Researcher: The target is a RelE/ParE family toxin from an unclassified alphaproteobacterium, the toxin half of a type II toxin-antitoxin pair. The sequence may cover only one domain.
Target: MTSVRWTHSARRDYRNVLEWLNDRNPTAATRTADRIDDRLALLARMPQMGRSGRVEGTRELVISRTRYLVVYRFEETTDQILIVRLLHGAQRWPPG
The binder is a nanobody of 122 residues, numbered here sequentially along the chain.
Starting binder: QVQLVESGGGLVQPGGSLRLSCAASGFQAINAMHGWYRQAPGKQRELVARFPYMWPYYYADSVKGRFTISGDNAKNTVYLQMNSLKPEDTAVYYCNAWYKQPMKRAHREKYWGQGTQVTVSS

The two are predicted to dock like this:
């Protein structure tokens, strides 16, 4: 089974998304969290399902029915996924 | 039959502690994503904490540092430890779990408990 790890930035992104939604629309927060978790569970089974990312060496996975995008790397030799960022569609990527 | 049964609610004074339990049957809790939610009278059900098998954990800002989610595989049970309770924590608390059955590629199985009342009052 492919292991999944998160960068510090990605962990912060995840918490920030859920906190922002939970403060403003708790029902949307629940729905969005479920959608993110569903897609990440699927990604763990199909690590290459994301498209080639804008940053070399990354892939990108759209979280269906949301404006969120997961940026990740897949290391085939160790069978590991590294979640790099969780971005809202309006955010710039790559930075700067 | 898949079931989630919450317990451990009650009446407690401000500053007190309670531990809520969510006992699972019909599936292995370690193989599911879990969450704790609460609903105060007249409010929408809100997310309190999530315990995904693909971490990170999430805690609502209103409960950070006071609430901790954990599990006990031997008892097939997920817990919510609630410390430094405040009147604002008064609500019905629900656990949920969802689990993707191996034979159903596109289906998610979501299960909710019946809820347990927590009342924080002097």
């Amino acid at each position: 089974m492919t292991s999944v790890r998160w960068t510090h930035s990605a962990r912060r992104d995840y918490r920030n998304v859920l906190e922002w939604l939970n403060d403003r629309n708790p029902t949307a927060a629940t729905r969005t969290a479920d959608r993110i978790d569903d897609r990440l569970a699927l990604l763990a089974r199909m690590p290459q399902m994301g498209r080639s990312g804008r940053v070399e060496g990354t892939r990108e996975l759209v979280i269906s029915r949301t404006r969120y995008l997961v940026v990740y790397r897949f290391e085939e030799t160790t069978d590991q996924i590294l979640i790099v960022r969780l971005l809202h569609g309006a955010q710039r990527w790559p930075p700067g | 039959q898949v079931q989630l049964v919450e317990s451990g609610g009650g009446l407690v004074q401000p500053g007190g502690s309670l531990r809520l339990s969510c006992a699972a049957s019909g599936f292995q809790a370690i193989n599911a994503m879990h969450g704790w939610y609460r609903q105060a009278p007249g409010k929408q059900r809100e997310l309190v904490a999530r315990f995904p098998y693909m971490w990170p954990y999430y805690y609502a800002d209103s409960v950070k540092g006071r609430f901790t989610i954990s599990g006990d595989n031997a008892k097939n049970t997920v817990y919510l430890q609630m410390n430094s309770l405040k009147p604002e924590d008064t609500a019905v608390y629900y656990c949920n779990a969802w689990y993707k059955q191996p034979m159903k590629r596109a289906h998610r199985e979501k299960y909710w408990g019946q809820g347990t009342q927590v009342t924080v009052s002097s």
Which part of the target is the site?

Modeller: Mostly helical surface. It runs through the target's R11, Y14, R15, L18, E19, N22, D23, T30, A33, D34, D37, D38, L40, A41, L42 and R45, with W6 on a neighbouring strand. So there is an acidic stretch at D34, D37 and D38, a greasy patch around Y14, L18, L40 and A41, and arginines at both ends. The starting design has no reliable predicted placement on it. Every structure and every change in binding discussed here is a computer model's prediction; none of it has been observed in an experiment.

Researcher: Take three CDR2 substitutions on the starting design, R50Y + W55Y + Y58F. They swap a positive charge for an aromatic ring, shrink a tryptophan, and remove a hydroxyl. What happens?

Modeller: Predicted affinity decreases, and the starting design remains the incumbent. Neither version is placed reliably, so the contacts can't explain the drop, and the three substitutions can't be told apart.

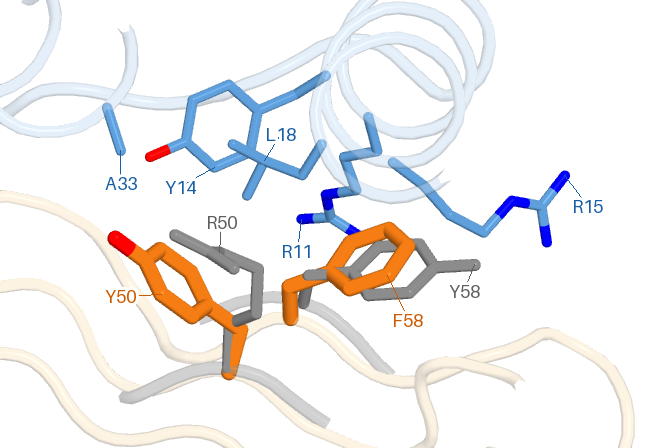
R50Y and Y58F in CDR2, with the old side chains in gray, the new in orange and target residues R11, Y14, R15, L18 and A33 in blue; the old binder is laid onto the new pose. Throughout, dashed lines are the polar contacts of just the one model drawn; the text goes by what most predictions agree on, which may be fewer bonds.

Researcher: Now CDR3, with W98R + K100L + Q101P on the same starting design. One position gains a positive charge, one loses it, and one becomes proline.

Modeller: This mutant is predicted to improve binding, and it becomes the incumbent. A trustworthy pose now appears. R98 forms salt bridges with the target's D34 and D38, P101 rests against the target's A41, and L100 lies only loosely near that alanine. A positive charge plausibly suits the acidic stretch, but the three substitutions arrive together and share the credit.

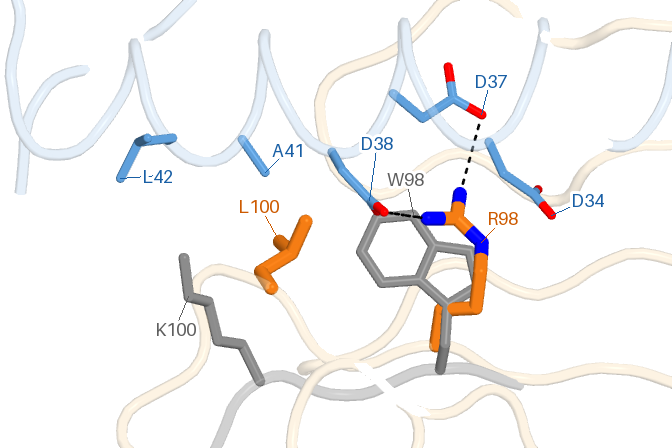
W98R and K100L in CDR3, beside target residues D34, D37, D38, A41 and L42.

Researcher: With those three kept, what does Y58I do? It trades a polar aromatic in CDR2 for a branched aliphatic.

Modeller: The modelled interaction gets weaker, so Y58 stays. In the incumbent, Y58 lies along the target's R15, L18 and E19 and hydrogen-bonds to E19. I58 keeps L18 and reaches Y14, but it cannot replace that hydrogen bond. The backbone hydrogen bond from D61 to the target's E19 disappears too. Lost polar contact probably outweighs the greasy gain.

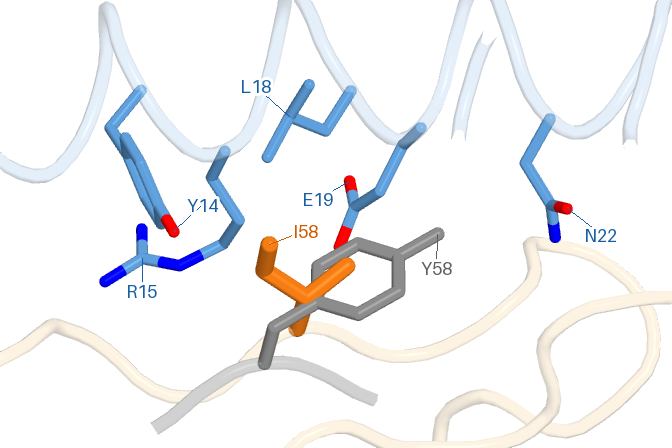
Y58I in CDR2, beside target residues Y14, R15, L18, E19 and N22.

Researcher: Next is P52K, also in CDR2, which puts a long positive side chain where a proline was.

Modeller: Predicted affinity rises, and K52 is carried forward. Yet neither P52 nor K52 holds a lasting contact with the target. The differences lie elsewhere: K64 gains a salt bridge with the target's E19, R98 a hydrogen bond to the backbone of D34, and L100 contact with D38. Against that, L47 loses a backbone hydrogen bond to N22, and both Y58 and D61 lose theirs to E19. The contacts offer no clear reason for the gain.

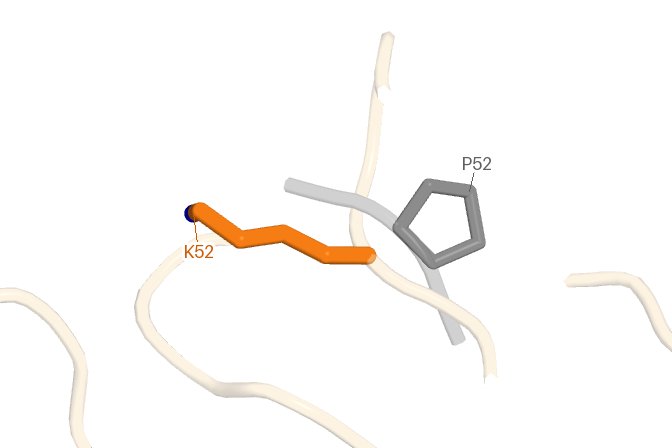
P52K in CDR2; no target residue lies close enough to be drawn.

Researcher: What about R108P, at the far end of CDR3, replacing a charged side chain with a rigid, neutral one?

Modeller: It is predicted to impair binding, and R108 is retained. In the incumbent, R108 makes a salt bridge with the target's D38; P108 still touches D38 but has no charge to offer, which is a likely part of the loss. W55 also lets go of the target's Y14 and A41, while R50 moves against A33.

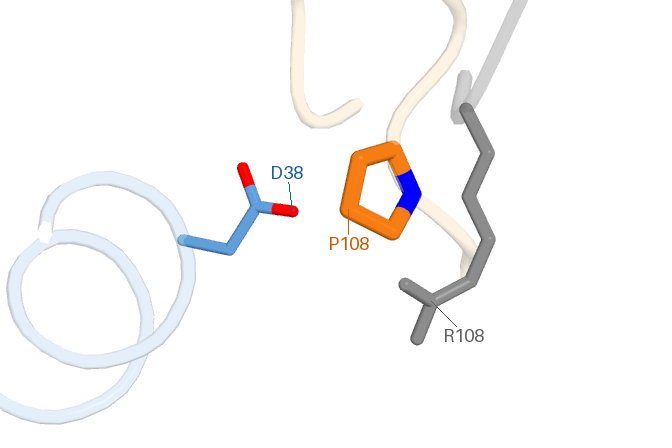
R108P in CDR3, beside target residue D38.

Researcher: Consider a triple mutant, P56R + P102I + M103R. The first substitution is in CDR2, the other two in CDR3.

Modeller: Predicted affinity falls sharply, and the incumbent stands. There, P56 nestles against the target's W6, R11 and Y14, P102 against D38, and M103 against R45. The mutant has no dependable pose. R56 and R103 would bring positive charge towards target arginines, a plausible source of repulsion, but the share of each substitution is unknown.

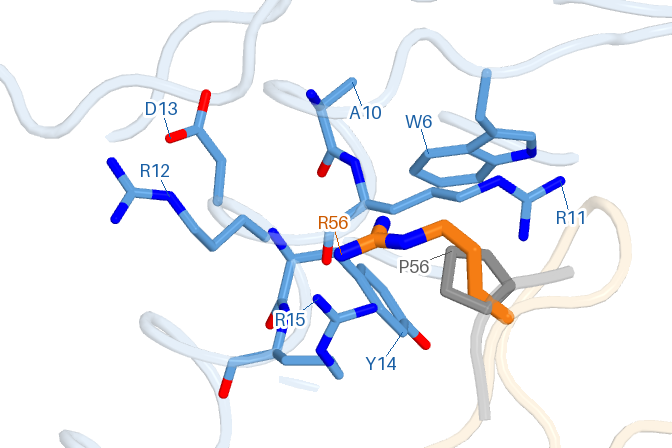
P56R in CDR2, laid onto the earlier design's pose, beside target residues that include W6, R11, Y14 and R15.

Researcher: And P56Y + P101I? That avoids added charge, giving one proline an aromatic replacement and the other an aliphatic one.

Modeller: The modelled interaction again gets much weaker, and both prolines stay. P56 holds the same three target residues as before, and P101 sits against the target's A41, L42 and R45. With the mutant, the model can't settle on a pose. Tyrosine is far bulkier than proline, so crowding at 56 is possible, but P101I may be responsible instead.

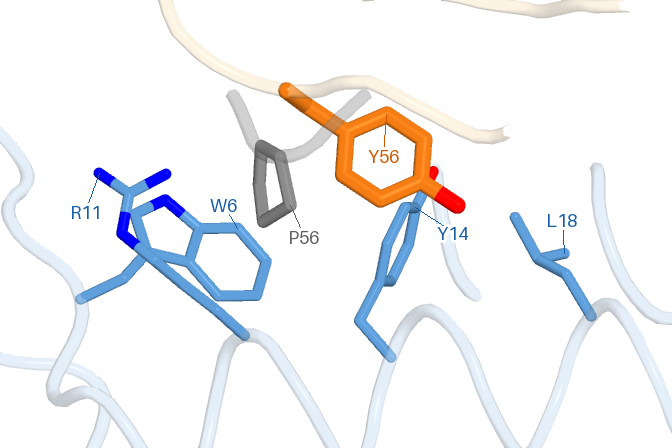
P56Y in CDR2, laid onto the earlier design's pose, beside target residues W6, R11, Y14 and L18.

Researcher: M54G strips a CDR2 side chain away entirely. Does the incumbent need it?

Modeller: Apparently not much: predicted affinity hardly moves, and M54 is kept. M54 only grazes the target's W6 and R11, and G54 still comes near W6. Elsewhere, backbone hydrogen bonds return from L47 to N22 and from D61 to E19, as does the one from Y58 to E19, while the K64 salt bridge with E19 goes. Those changes may roughly cancel.

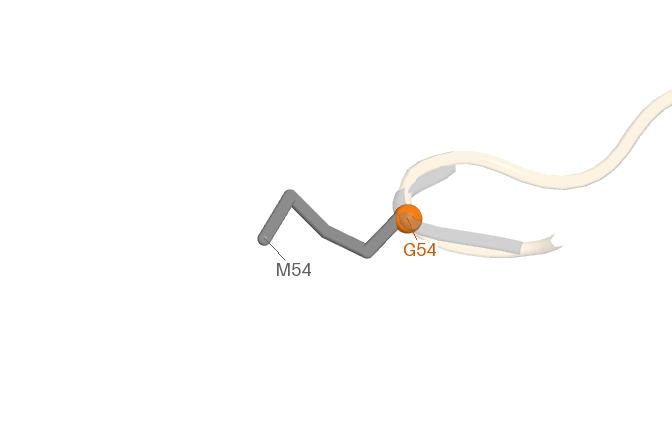
M54G in CDR2; no target residue lies close enough to be drawn.

Researcher: Try Y58I once more, now that K52 is in the incumbent.

Modeller: This time the substitution is predicted to boost binding, and I58 is carried forward. In this background Y58 touches the target's L18 and E19 but no longer hydrogen-bonds to E19, so there is less to lose. I58 lies against Y14, R15 and L18, a setting that plausibly suits an aliphatic side chain. L47 also gains contact with N22, though R98 gives up its hydrogen bond to the backbone of D34.

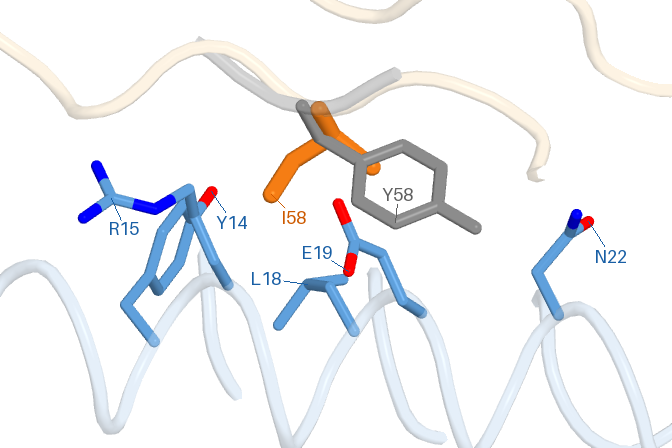
Y58I in CDR2 of the design carrying K52, beside target residues Y14, R15, L18, E19 and N22.

Researcher: K110D reverses a charge in CDR3. How does that go?

Modeller: It is predicted to diminish binding, so K110 remains. K110 forms a salt bridge with the target's D34, and D110 makes no lasting contact. An acid facing an acidic stretch probably meets repulsion. W55 also loses its hold on Y14 and A41.

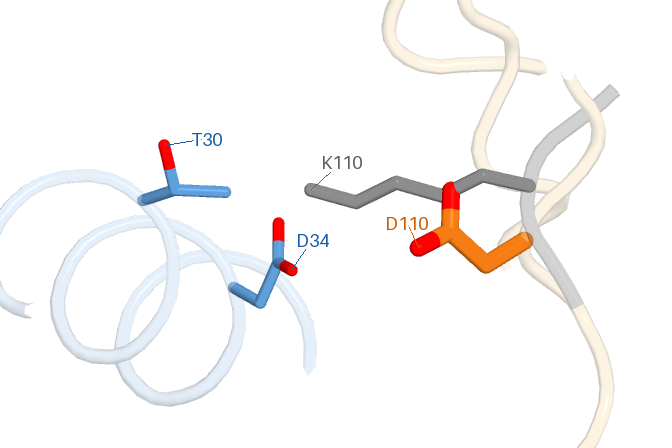
K110D in CDR3, beside target residues T30 and D34.

Researcher: M33I is a quieter substitution in CDR1, one hydrophobic side chain for another.

Modeller: Predicted affinity decreases all the same, and M33 stays. Position 33 itself doesn't explain it: M33 makes only light contact with the target's Y14 and D37, whereas I33 sits more firmly on D37. The likelier cost is at W55, which again leaves Y14 and A41.

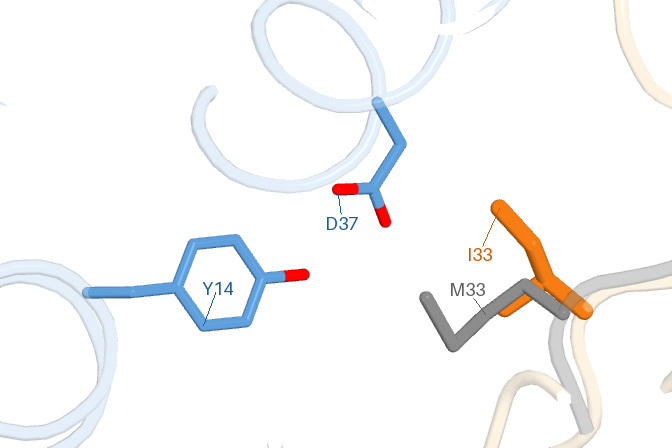
M33I in CDR1, beside target residues Y14 and D37.

Researcher: M54G comes back with a partner, as M54G + Y57T. Both are in CDR2, and both make the side chain smaller.

Modeller: The pair is predicted to improve binding and becomes the incumbent. G54 now makes a backbone hydrogen bond to the target's R11, where M54 only skimmed W6 and R11. Position 57 stays at the edge of R15 with either residue. The new hydrogen bond may help, but M54G alone did little in the earlier Y58 background, and Y57T has no test of its own, so the credit stays shared.

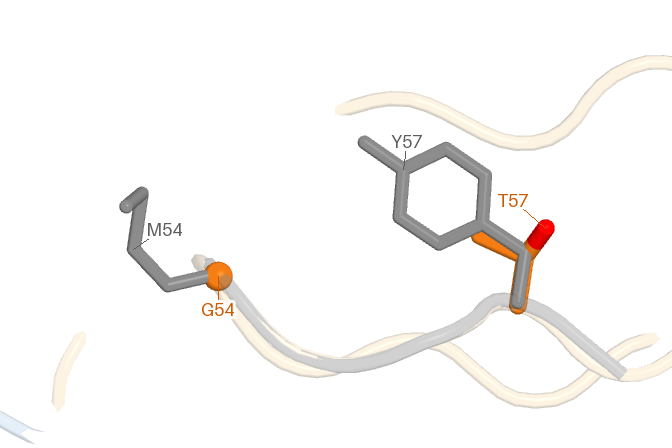
M54G and Y57T in CDR2; no target residue lies close enough to be drawn.

Researcher: W55V cuts a large CDR2 aromatic down to a small aliphatic. What does the model say?

Modeller: Predicted affinity falls by a wide margin, and W55 is kept. W55 spans the target's W6, Y14, D37, L40 and A41; V55 reaches only Y14. Valine is probably too small to cover that patch. The G54 backbone hydrogen bond to R11 goes as well, and new contacts from R50 and R108 don't make up for it.

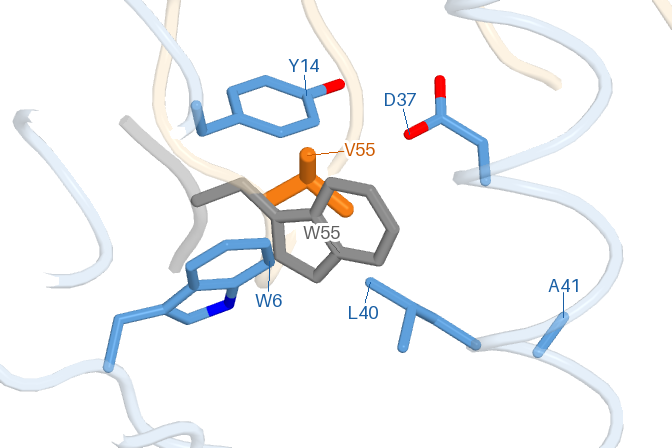
W55V in CDR2, beside target residues W6, Y14, D37, L40 and A41.

Researcher: R98G tests one of the early CDR3 changes by itself, removing the whole side chain.

Modeller: Binding is predicted to weaken, so R98 stays. Its salt bridges with the target's D34 and D38 vanish, and G98 has nothing to replace them. W55 loses Y14 and A41 too, and L100 loses D37. The missing positive charge is the simplest explanation.

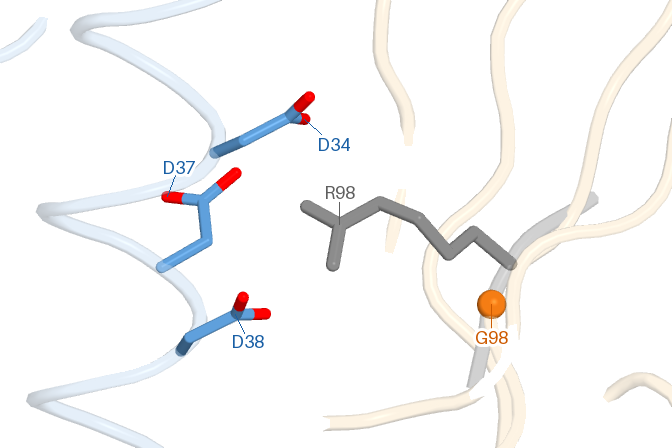
R98G in CDR3, beside target residues D34, D37 and D38.

Researcher: Then A32R + P56A, which adds a charge in CDR1 and trims the CDR2 proline to a small alanine.

Modeller: The modelled interaction gets far weaker, and neither substitution is kept. R32, like A32, finds no lasting contact. A56 holds only the target's W6, losing R11 and Y14, and the whole binder shifts, costing the G54 hydrogen bond to R11. The smaller side chain at 56 may matter, but A32R can't be ruled out.

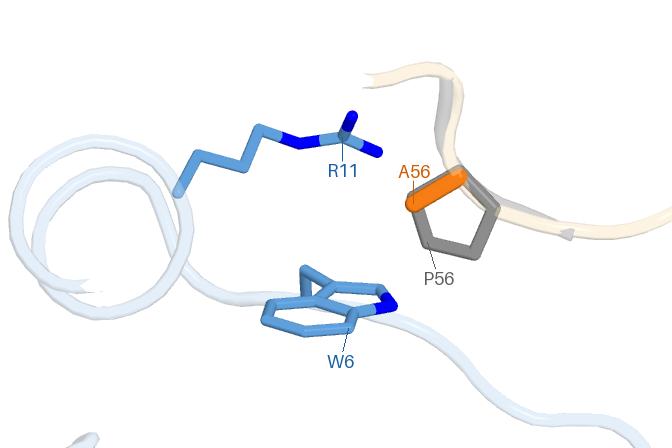
P56A in CDR2, beside target residues W6 and R11, with the old binder laid onto the new pose.

Researcher: R50N is a single CDR2 substitution that keeps polarity but drops the charge.

Modeller: Predicted affinity drops steeply, and R50 holds its place. In the incumbent, R50 forms salt bridges with the target's D34 and D37. N50 cannot form them, and the mutant has no pose worth trusting. Here the effect belongs to position 50 alone.

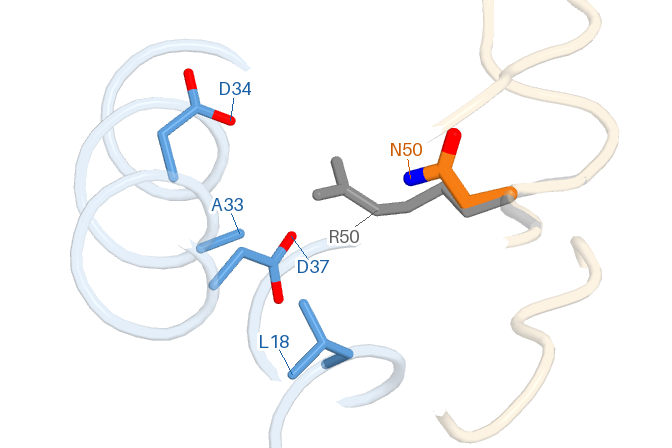
R50N in CDR2, laid onto the earlier design's pose, beside target residues L18, A33, D34 and D37.

Researcher: L100I, in CDR3, only moves a branch along the side chain.

Modeller: It makes next to no difference to predicted affinity, and L100 is retained. Both residues rest against the target's D37, D38 and A41. Similar size and greasiness probably make them interchangeable.

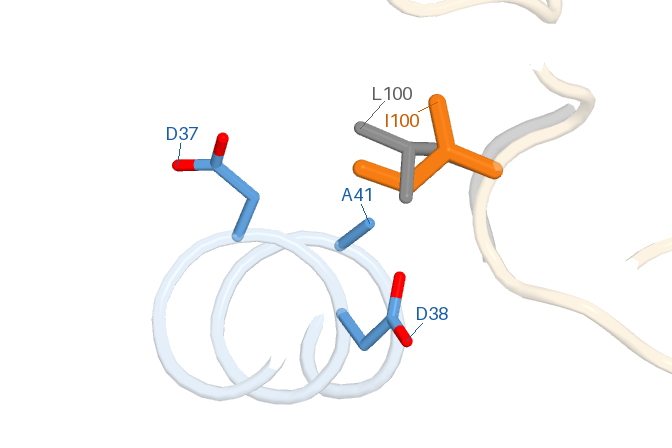
L100I in CDR3, beside target residues D37, D38 and A41.

Researcher: R50A + P56R removes a positive charge at one CDR2 position and adds one at another.

Modeller: It is predicted to impair binding severely, and the incumbent is unchanged. A50 gives up the salt bridges with D34 and D37, while R56 replaces the proline beside the target's R11. No convincing pose remains. Losing the charge at 50 is a likely contributor, given R50N, but the share owed to P56R is unclear.

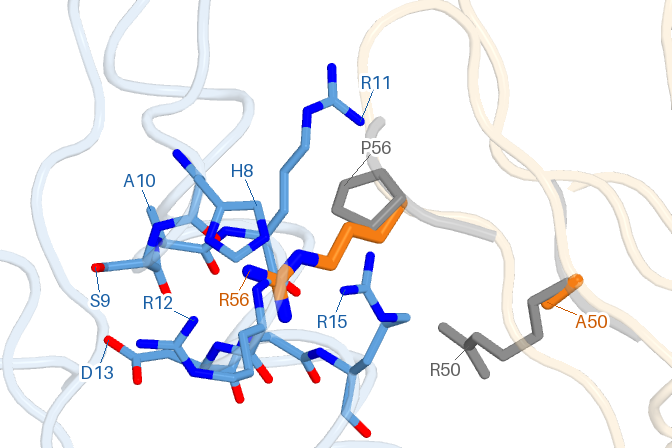
R50A and P56R in CDR2, laid onto the earlier design's pose, beside target residues that include R11, R12, Y14 and R15.

Researcher: P102D places an acid in CDR3. What is its effect?

Modeller: Predicted affinity declines, and P102 stays. P102 rests on the target's D38; D102 turns up only at the fringe of L42 and R45. An acid is probably unwelcome so near D38. W55 also loses Y14 and A41, and L100 loses D38.

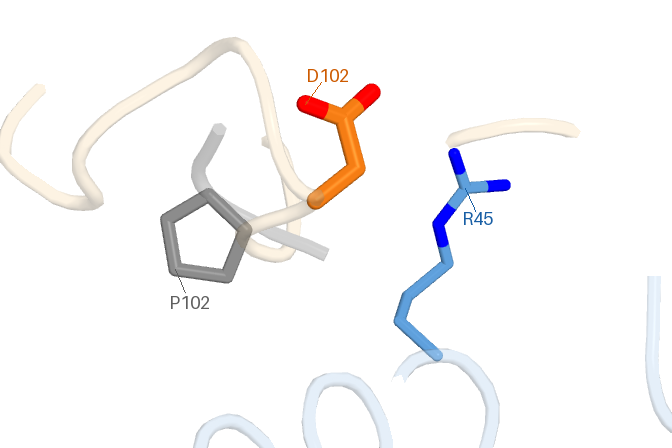
P102D in CDR3, beside target residue R45, with the old binder laid onto the new pose.

Researcher: Which design does that leave as the overall best?

Modeller: The one completed by M54G + Y57T, which also carries P52K, Y58I, W98R, K100L and Q101P. Its predicted binding is far better than the starting design's, and its modelled interface is confident.
Final binder: QVQLVESGGGLVQPGGSLRLSCAASGFQAINAMHGWYRQAPGKQRELVARFKYGWPTIYADSVKGRFTISGDNAKNTVYLQMNSLKPEDTAVYYCNARYLPPMKRAHREKYWGQGTQVTVSS

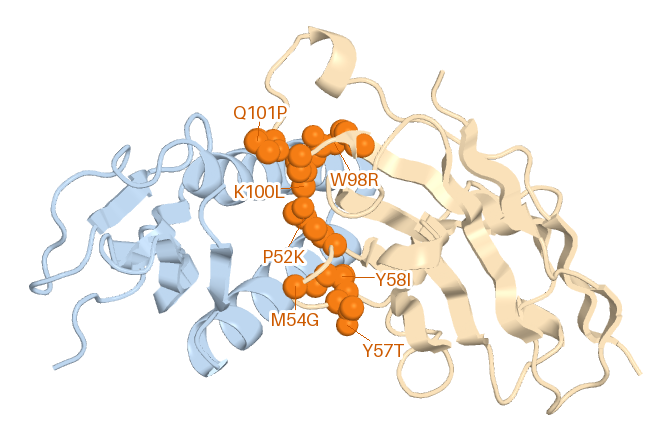
The whole final complex, with the target in pale blue, the binder in pale orange, and the side chains that differ from the start as orange spheres.

Researcher: So what does this target want from a binder?

Modeller: Above all, the predictions favor positive charge facing the target's D34, D37 and D38. R50, R98 and K110 supply it, and each single substitution that removes one of them is predicted to cost affinity, most heavily at R50. R108P also scores as a loss, though R108 has no listed contact in the final pose. Acids in this region, as in K110D and P102D, are best avoided.

Next comes a broad aromatic at 55 to cover W6, Y14, L40 and A41; valine is much too little. Beside it, P56 looks valuable against W6, R11 and Y14. Arginine, tyrosine and alanine all go with large predicted losses there, but always alongside another substitution, so that lesson is tentative. Position 100 wants a medium aliphatic, leucine or isoleucine. Position 33 favors methionine over isoleucine.

Position 58 depends on its surroundings: tyrosine is preferred while it hydrogen-bonds to E19, isoleucine once that bond is gone. Small residues at 54 and 57 are favored as a pair. P101 and M103 contact the target's R45 end, but neither has been tested alone.